A nanobody against a Sphingobacterium HK97 gp10 family phage protein

The site on this HK97 gp10 family phage protein from Sphingobacterium posed a problem of mixed chemistry. A helix carrying both acidic and hydrophobic side chains lay beside a strand with backbone groups open to hydrogen bonding, so a binder had to cover nonpolar surface without stranding polar groups away from water. All structures and outcomes were computed rather than measured, with the effect of each change inferred from a model's assessment of the predicted interface.

Target sequence: MAKVTFKPMFNMSDIKEYINDFRAQINDHVISVLIDLATKAANDARSHAEFINHTHNLRSSIGAVVFKNGLIVHSDFKLSGNGGDGMAKGEQVSKENLPPKGIGMMLVAGEDYAFYVEAKDNKWVISGSSMRLEKVLERLV

Starting nanobody: EVQLVESGGGLVQAGGSLRLSCVASGIGARLKFMAWYRQPPGNERDWVATILDSTTSYADSVKGRFTVSRDNAKNTLYLQMNSLEPEDTATYYCWDIIRDIWGQGTLVTVSS

Predicted starting complex, target first:
């Protein structure tokens, strides 16, 4: 006998697991989109640095990270020449400024940063320490 | 429920190599979006590496020395660590990013 058990299987743990699985699938997609945005933002910022004749340290400090609840999920920093100190600085700035809650991405250049993060009620906000970097993100979203 | 168990840690001399394993078990265990973190003694956890569908990324301090990979048939995530330095001494954890589940960790000690 074929069984269709939607109603009699009204088990709160099954419902919680279904909801949690659905939320995981949504977060999977969100992380993938944020990685694409982070890649584009970092490339755009690095391209402008090359145009303005910035140093290898400054160029190496330009990058982006994707984060979840204060933890790094993905990082996109690229070494330029012998700019290893700049890259280390960019990574440090990213770690120091991770929002403790929420999922998003951060663009970093030197000591400056801007982030695009999910706020209350599924609204996404742009903020940070640099209006220039905020405008880079505004152009891309 | 998905559970993660790390193994492969140990004592190794500087310049040496280790391969860590993270075995996932439980219903729905898949190693799609995973990361390695490490916690040096007396310090906070630091990001090491992430593997996604088609993309990997690494902290600057481990680029070129560490490689993350997975074997989906065995539900196992690997971290190959080469050219180990004393600064790599830490407890290493695997993290299921989407489910927010952590393993119990495996200790790596790098001696000079």
């Amino acid at each position: 006998m074929a069984k269709v058990t939607f109603k009699p299987m009204f088990n709160m743990s099954d419902i919680k697991e279904y909801i949690n699985d659905f939320r995981a699938q949504i977060n999977d997609h969100v992380i993938s989109v944020l990685i694409d945005l982070a890649t584009k933002a970092a490339n755009d910022a690095r391209s402008h640095a090359e145009f303005i004749n910035h140093t290898h340290n400054l160029r190496s400090s330009i990058g982006a990270v994707v984060f979840k609840n204060g933890l790094i999920v993905h990082s996109d920093f690229k070494l330029s020449g012998n700019g290893g100190d700049g890259m280390a600085k960019g990574e440090q700035v990213s770690k120091e400024n991770l929002p403790p809650k929420g999922i998003g991405m951060m663009l970093v250049a030197g000591e400056d940063y801007a982030f695009y993060v999910e706020a209350k009620d599924n609204k996404w906000v742009i903020s940070g320490s640099s209006m220039r970097l905020e405008k880079v993100l505004e152009r891309l979203v | 429920e998905v559970q993660l168990v790390e193994s492969g840690g140990g004592l190794v001399q500087a310049g040496g190599s280790l391969r860590l394993s993270c075995v996932a078990s439980g219903i729905g265990a898949r190693l799609k979006f995973m990361a390695w973190y490490r916690q040096p003694p007396g310090n906070e956890r630091d990001w090491v590496a992430t593997i996604l569908d088609s993309t990997t990324s690494y902290a600057d301090s481990v680029k070129g020395r560490f490689t993350v990979s997975r074997d989906n048939a065995k539900n196992t995530l690997y971290l190959q660590m080469n050219s180990l330095e004393p600064e790599d001494t830490a407890t290493y954890y695997c993290w299921d990013i989407i489910r927010d589940i952590w393993g119990q960790g495996t200790l790596v000690t790098v001696s000079s």

Numbering ran sequentially along each chain, with no antibody scheme. In the starting model, CDR1 faced the helix, CDR2 and CDR3 reached both helix and strand, and the binder's framework residues Tyr37, Trp47 and Trp102 lay against target Leu71, Ile72 and Ser75. Each candidate was built on and compared with the template, meaning the best design up to that point.

1. The first candidate changed threonine 50 to proline and leucine 52 to phenylalanine in CDR2, and isoleucine 98 to leucine in CDR3. Thr50 had hydrogen-bonded to the backbone of target Val73, and Leu52 had touched target Ile35. Ile98 had rested on target Ala24, Asn27, Asp28 and Ile31, with its backbone bonded to target Lys68. The predicted outcome was a large loss of binding. The model could not place the binder reliably. Proline may have distorted the binder's backbone, but the three effects could not be separated.

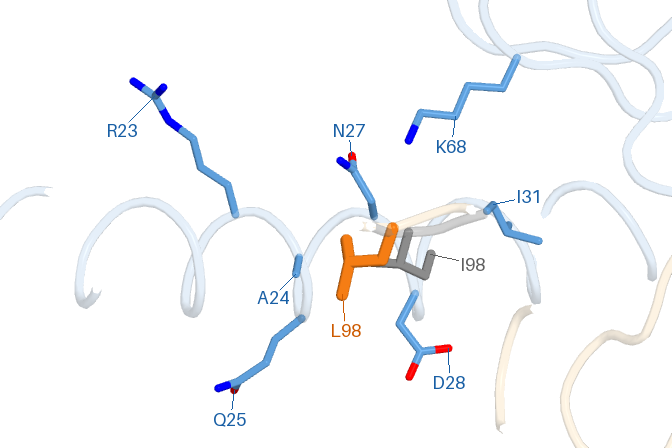
Isoleucine 98 to leucine, overlaid on the template's pose, with the old side chain gray, the new one orange, and target residues including Ala24, Asn27 and Ile31 blue. Throughout, dashed lines are the polar contacts of just the one model drawn; the text goes by what most predictions agree on, which may be fewer bonds.

2. This candidate changed phenylalanine 33 to tyrosine in CDR1, where the ring had lain against target Asp28 and Ile31. The computed binding verdict was favorable, and the candidate became the template. Tyr33 kept both contacts and added a hydrogen bond to target Ser32. The hydroxyl probably supplied a polar partner at no cost to ring packing.

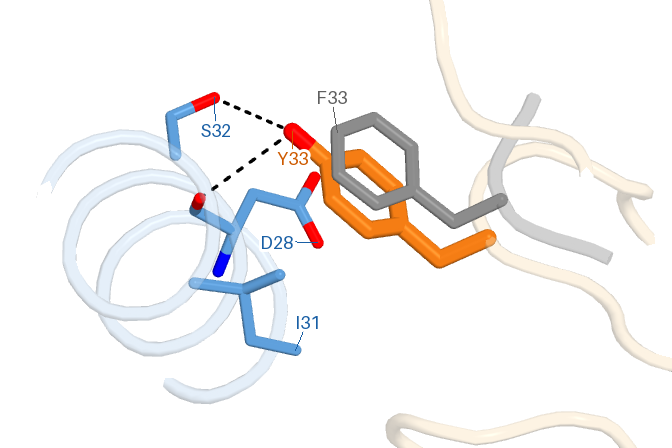
Phenylalanine 33 to tyrosine, beside target Asp28, Ile31 and Ser32.

3. Next came serine 57 to proline in CDR2. The serine had touched target His74 and hydrogen-bonded to it. According to the prediction, the change made the binder much worse at holding the target. No dependable complex emerged. Proline has neither a hydroxyl nor a backbone NH, so lost hydrogen bonding was a plausible cause, as was backbone strain.

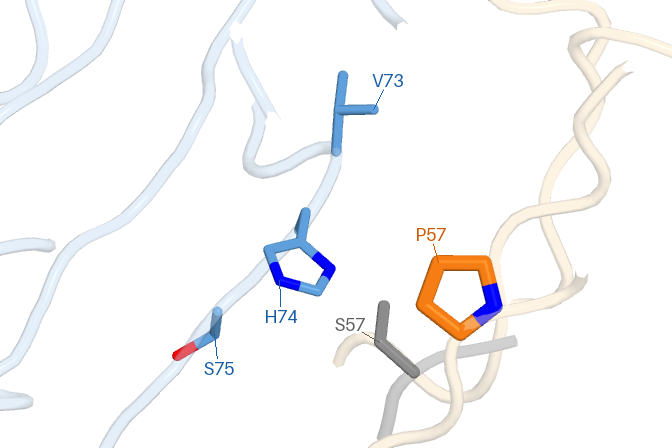
Serine 57 to proline, beside target Val73, His74 and Ser75.

4. This candidate combined arginine 30 to tryptophan, tyrosine 33 to arginine and isoleucine 98 to phenylalanine. Arg30, in CDR1, had grazed target Ala24; Tyr33 had met target Asp28, Ile31 and Ser32; and Ile98 had met target Ala24, Asn27 and Lys68. The modelled outcome was no real change in binding, so the template stayed. Trp30 found no steady partner, Arg33 lay against target Ala24 and Asp28, and Phe98 touched target Ala24. Binder Asp53 came near target Asp28, while a similar pairing of acids, binder Asp60 with target Glu91, disappeared. Gains and losses may have cancelled.

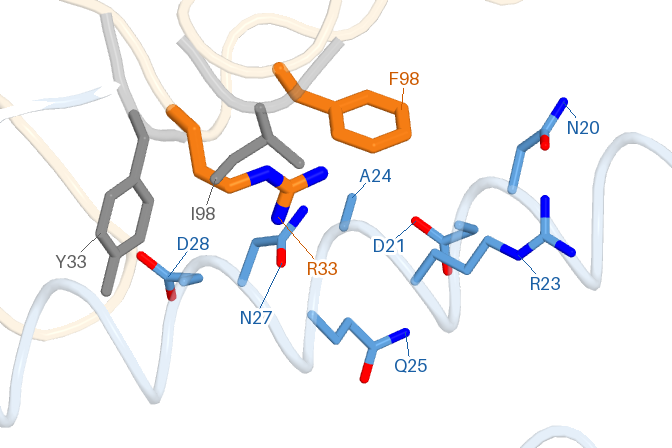
Isoleucine 98 to phenylalanine and tyrosine 33 to arginine, near target Ala24, Asn27 and Asp28.

5. The changes were lysine 32 to arginine, serine 57 to glycine and isoleucine 97 to alanine, one in each CDR. Lys32 had brushed target Asp28, Ser57 had bonded to target His74, and Ile97 had covered target Val73 while its backbone bonded to target Lys68. The predicted verdict on binding was strongly unfavorable. The binder's position became uncertain. Trimming two side chains that faced the strand was a possible cause, though neither change was tested alone.

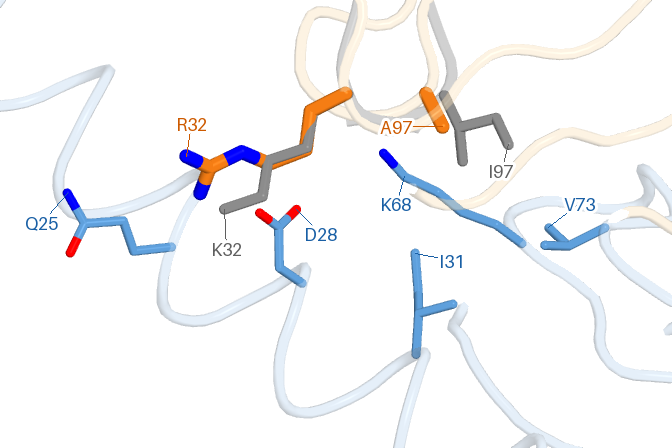
Isoleucine 97 to alanine and lysine 32 to arginine, overlaid on the template's pose near target Asp28, Lys68 and Val73.

6. Arginine 30 to phenylalanine replaced a side chain that had only skimmed target Ala24. In the prediction, this left the binder far less able to hold the target. No reliable arrangement was found, and the arginine's marginal contact did not explain so large an effect.

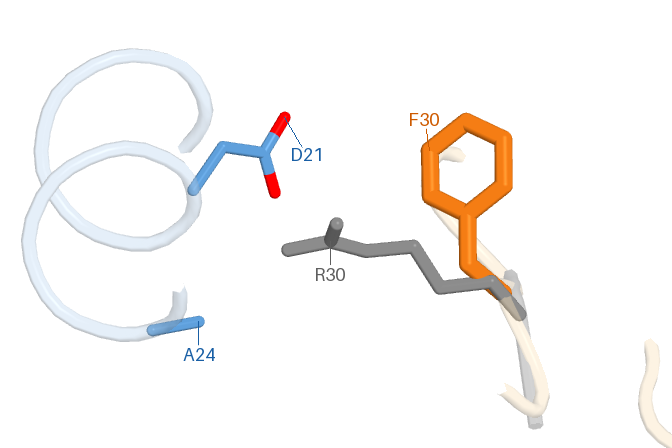
Arginine 30 to phenylalanine, near target Asp21 and Ala24.

7. Within CDR1, this candidate changed arginine 30 to lysine, lysine 32 to isoleucine and tyrosine 33 to phenylalanine. The first two residues had lightly touched target Ala24 and Asp28, respectively, while Tyr33 had sat on the helix and bonded to target Ser32. The computed outcome was a large loss of binding. The model settled on no clear complex. Removing the hydroxyl presumably undid the gain of candidate 2, and the other changes may have added to the cost.

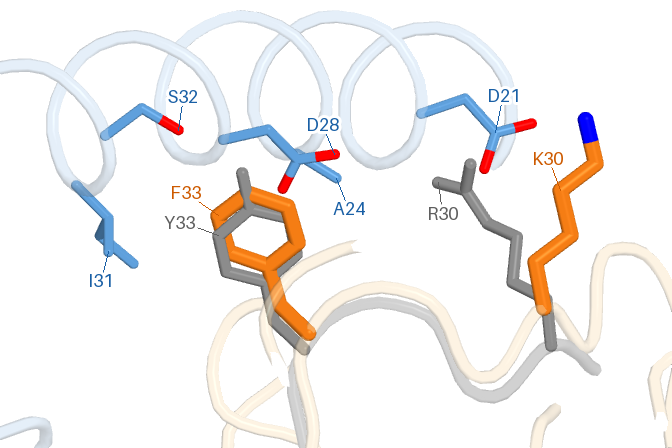
Tyrosine 33 to phenylalanine and arginine 30 to lysine, near target Ala24, Asp28, Ile31 and Ser32.

8. This candidate changed arginine 30 to tyrosine, lysine 32 to leucine and arginine 99 to phenylalanine. Arg30 and Lys32 had made glancing contact with the helix, and Arg99 in CDR3 had formed a salt bridge with target Asp21. The modelled binding verdict was strongly unfavorable. New contacts could not be read with confidence. Taking three positive charges away from an acidic helix may have weakened the attraction.

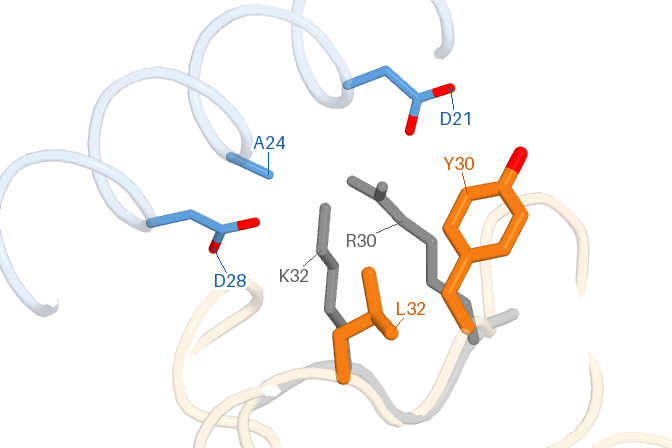
Arginine 30 to tyrosine and lysine 32 to leucine, overlaid on the template's pose near target Asp21, Ala24 and Asp28.

9. The changes were lysine 32 to tyrosine, leucine 52 to asparagine and alanine 59 to threonine. Lys32 had just reached target Asp28, Leu52 had leaned on target Ile35, and Ala59 in CDR2 had lacked a steady partner. According to the prediction, the binder became much better at holding the target, and all three changes entered the template. Tyr32 hydrogen-bonded to target Asp21 and lay across Ala24, Gln25 and Asp28. Asn52 only grazed target Ser32, and Thr59 made no lasting contact. Binder Tyr33 gained a backbone hydrogen bond to target Asp28 and packing against Ser32 and Ile35. The contacts suggested that CDR1 had seated more fully on the helix, although this candidate isolated no single change.

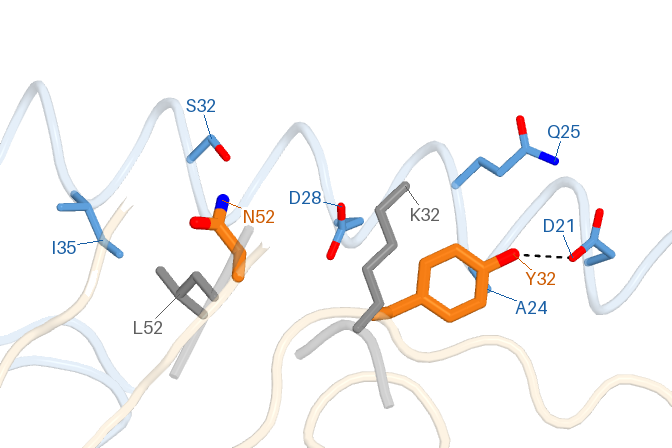
Lysine 32 to tyrosine and leucine 52 to asparagine, along target Asp21, Ala24, Gln25, Asp28, Ser32 and Ile35.

10. Tyrosine 32 to leucine replaced the side chain that had spanned target Asp21, Ala24, Gln25 and Asp28. The predicted outcome was a large loss of binding. Leu32 reached only target Ala24, and binder Tyr33 lost its backbone bond to target Asp28. Hydrophobicity alone apparently could not stand in for a broad ring with a polar tip.

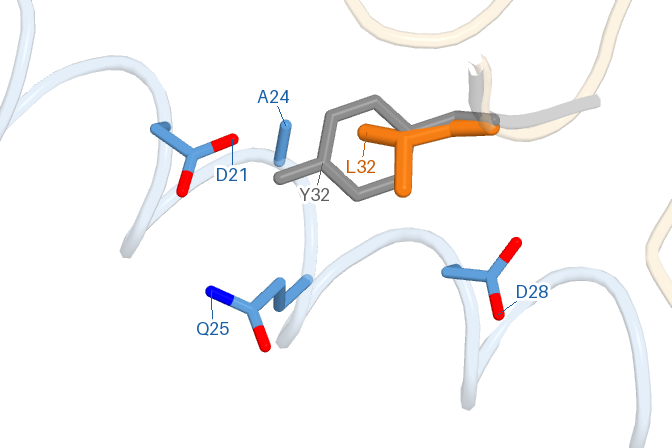
Tyrosine 32 to leucine, beside target Asp21, Ala24, Gln25 and Asp28.

11. This candidate changed glycine 28 to aspartate, tyrosine 33 to glycine and serine 57 to arginine. Binder Gly28 in CDR1 had brushed target Glu17, Tyr33 had covered target Asp28, Ile31, Ser32 and Ile35, and Ser57 had bonded to target His74. The computed binding verdict was strongly unfavorable. The new aspartate sat near target Asp21, Gly33 kept only the backbone bond, and Arg57 touched target Ile35 and His74 without a hydrogen bond. Binder Asp53 gained a backbone bond to target Asp28 but brought a like charge close. Lost ring packing, the missing serine bond and repulsion could all have contributed.

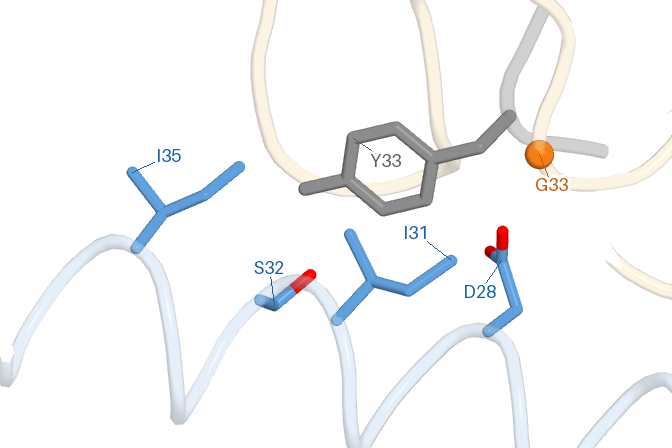
Tyrosine 33 to glycine, beside target Asp28, Ile31, Ser32 and Ile35.

12. The changes were arginine 30 to lysine, isoleucine 97 to threonine and isoleucine 98 to aspartate. Arg30 had skimmed target Gln25, Ile97 had covered target Val73, and Ile98 had rested on target Ala24, Asn27, Asp28 and Ile31. The binder was predicted to hold the target far less well. Salt bridges appeared from binder Lys30, Asp98 and Asp46 to target Asp21, Lys68 and Lys95, respectively. However, Thr97 no longer covered target Val73, and Asp98 kept only Ala24 on the target helix. The new charge pairs probably could not repay the lost nonpolar packing.

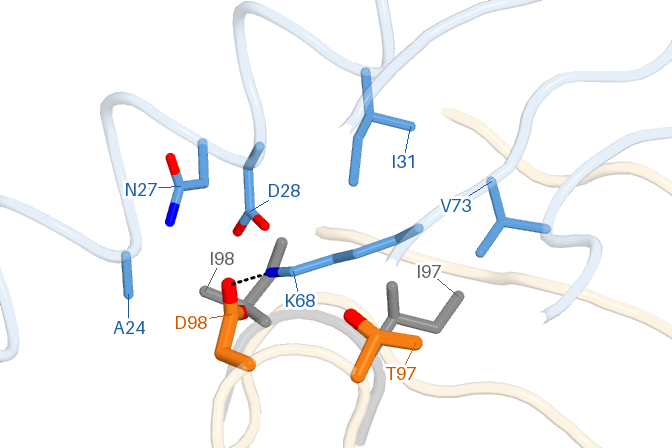
Isoleucine 98 to aspartate and isoleucine 97 to threonine, near target Ala24, Ile31, Lys68 and Val73.

13. Tyrosine 32 to lysine restored the starting residue where the tyrosine had bonded to target Asp21 and lain along the helix. The modelled outcome was a large loss of binding. Lys32 formed a salt bridge with target Asp28 but missed Asp21, Ala24 and Gln25. Binder Tyr33 also lost its backbone bond to target Asp28 and its contact with Ile35. This single reversal supported Tyr32 as a major source of the gain in candidate 9.

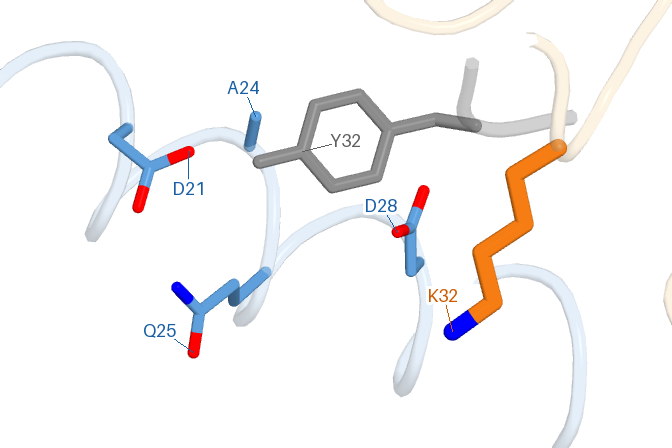
Tyrosine 32 to lysine, beside target Asp21, Ala24, Gln25 and Asp28.

14. Serine 57 to glutamine lengthened the polar side chain that had hydrogen-bonded to target His74. The predicted binding verdict was unfavorable. Gln57 still touched the histidine but no longer bonded to it, and a new backbone bond from binder Gly28 to target Glu17 did not compensate. Serine's short reach probably suited the spacing to the strand.

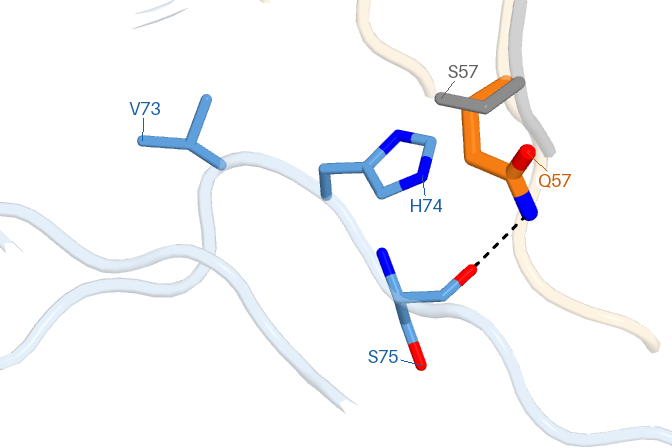
Serine 57 to glutamine, beside target Val73, His74 and Ser75.

15. This candidate changed arginine 30 to lysine, threonine 50 to glycine and isoleucine 97 to valine. Arg30 had grazed target Gln25, while Thr50 and Ile97 had both touched target Val73, the threonine also bonding to its backbone. According to the prediction, the binder became better at holding the target, and this became the template. Lys30 had no steady contact, Gly50 scarcely reached target Val73, and Val97 kept the isoleucine's contacts. Binder Tyr33 gave up target Ser32 and its packing on Asp28, instead touching target Val73 and bonding to its backbone. Binder Ser57 added a bond to the backbone of target Ser75. The smaller residues may have made room for Tyr33 to take over the threonine's role.

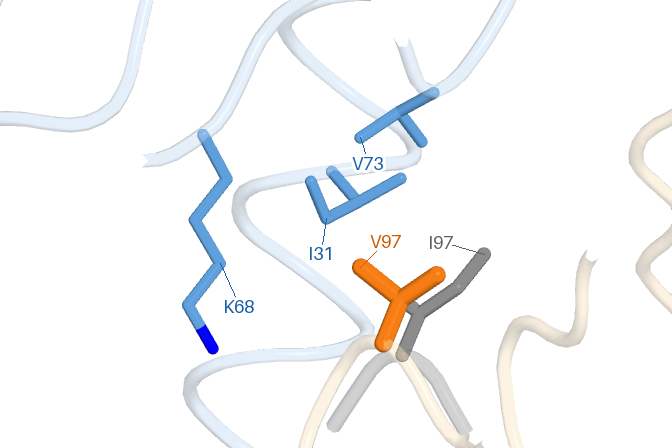
Isoleucine 97 to valine, near target Ile31, Lys68 and Val73.

16. Tyrosine 32 to glutamine put a flexible amide where the tyrosine had met target Asp21, Ala24, Gln25 and Asp28. The computed outcome was a loss of binding. Gln32 touched only target Asp28. Like leucine and lysine, it seemed unable to cover the helix and bond to target Asp21 at once.

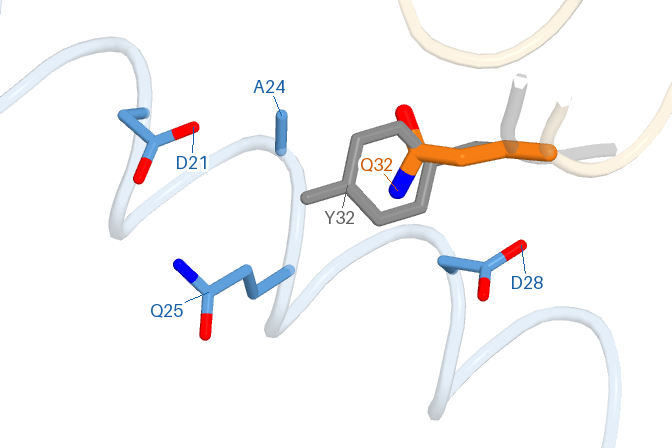
Tyrosine 32 to glutamine, beside target Asp21, Ala24, Gln25 and Asp28.

17. Isoleucine 98 to phenylalanine enlarged a residue that had rested on target Ala24, Asn27 and Asp28, with its backbone bonded to target Lys68. The modelled binding verdict was strongly unfavorable. Phe98 additionally touched target Ile31, Lys68 and Ile103, and binder Arg99 formed a salt bridge with target Asp21, but the backbone bond was lost. The ring may have pushed CDR3 out of position. The same change had been part of the neutral candidate 4, so its cost perhaps depended on the surrounding residues.

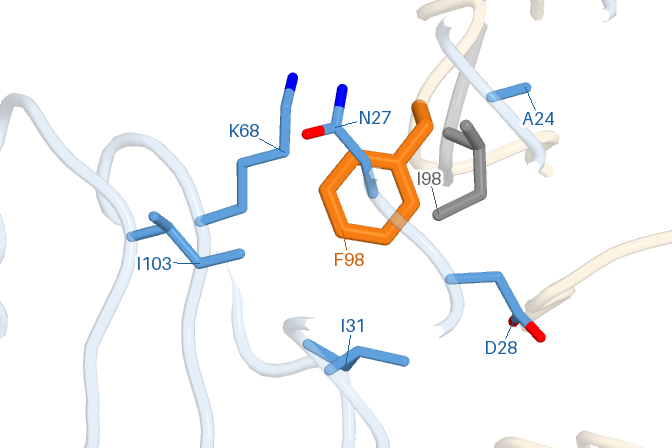
Isoleucine 98 to phenylalanine, among target Ala24, Asn27, Asp28, Ile31, Lys68 and Ile103.

The best design was candidate 15, with a confidently modelled interface and far better predicted binding than the start. It carried Tyr33 from candidate 2; Tyr32, Asn52 and Thr59 from candidate 9; and its own Lys30, Gly50 and Val97.

Final nanobody: EVQLVESGGGLVQAGGSLRLSCVASGIGAKLYYMAWYRQPPGNERDWVAGINDSTTSYTDSVKGRFTVSRDNAKNTLYLQMNSLEPEDTATYYCWDVIRDIWGQGTLVTVSS

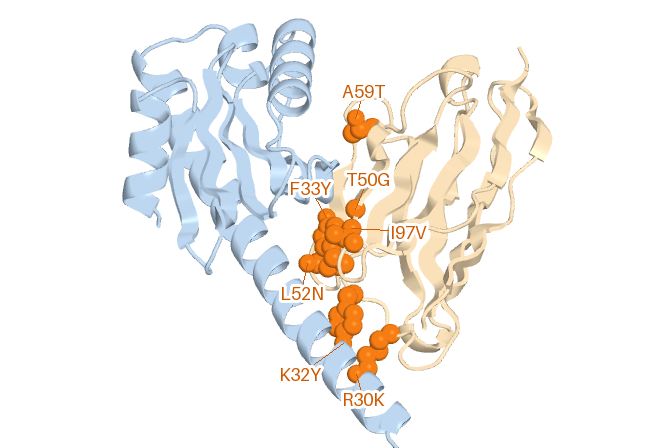
The whole final complex, with the target pale blue, the binder pale orange and the side chains that differ from the start as orange spheres.

The predictions favored a pair of tyrosines in CDR1. Tyr32 lay along the helix and bonded to target Asp21, while Tyr33 linked target Ile31 and Ile35 on the helix with Val73 on the strand. They also favored a small hydroxyl side chain at binder position 57, facing target His74, and branched aliphatic residues at 97 and 98 with their backbones bonded to target Lys68. Binder Tyr37, Trp47 and Trp95 covered the strand but were never varied, and the substitutions kept at 30, 50, 52, 59 and 97 were tested only in groups.

The predictions disfavored replacing Tyr32 or Ser57, placing phenylalanine alone at 30 or 98, and combinations that made 97 and 98 polar or stripped the side chain from 33. Extra salt bridges or a wider spread of contacts did not improve predicted binding when they came at the expense of the tyrosine packing, the nonpolar CDR3 contacts or the backbone hydrogen bonds.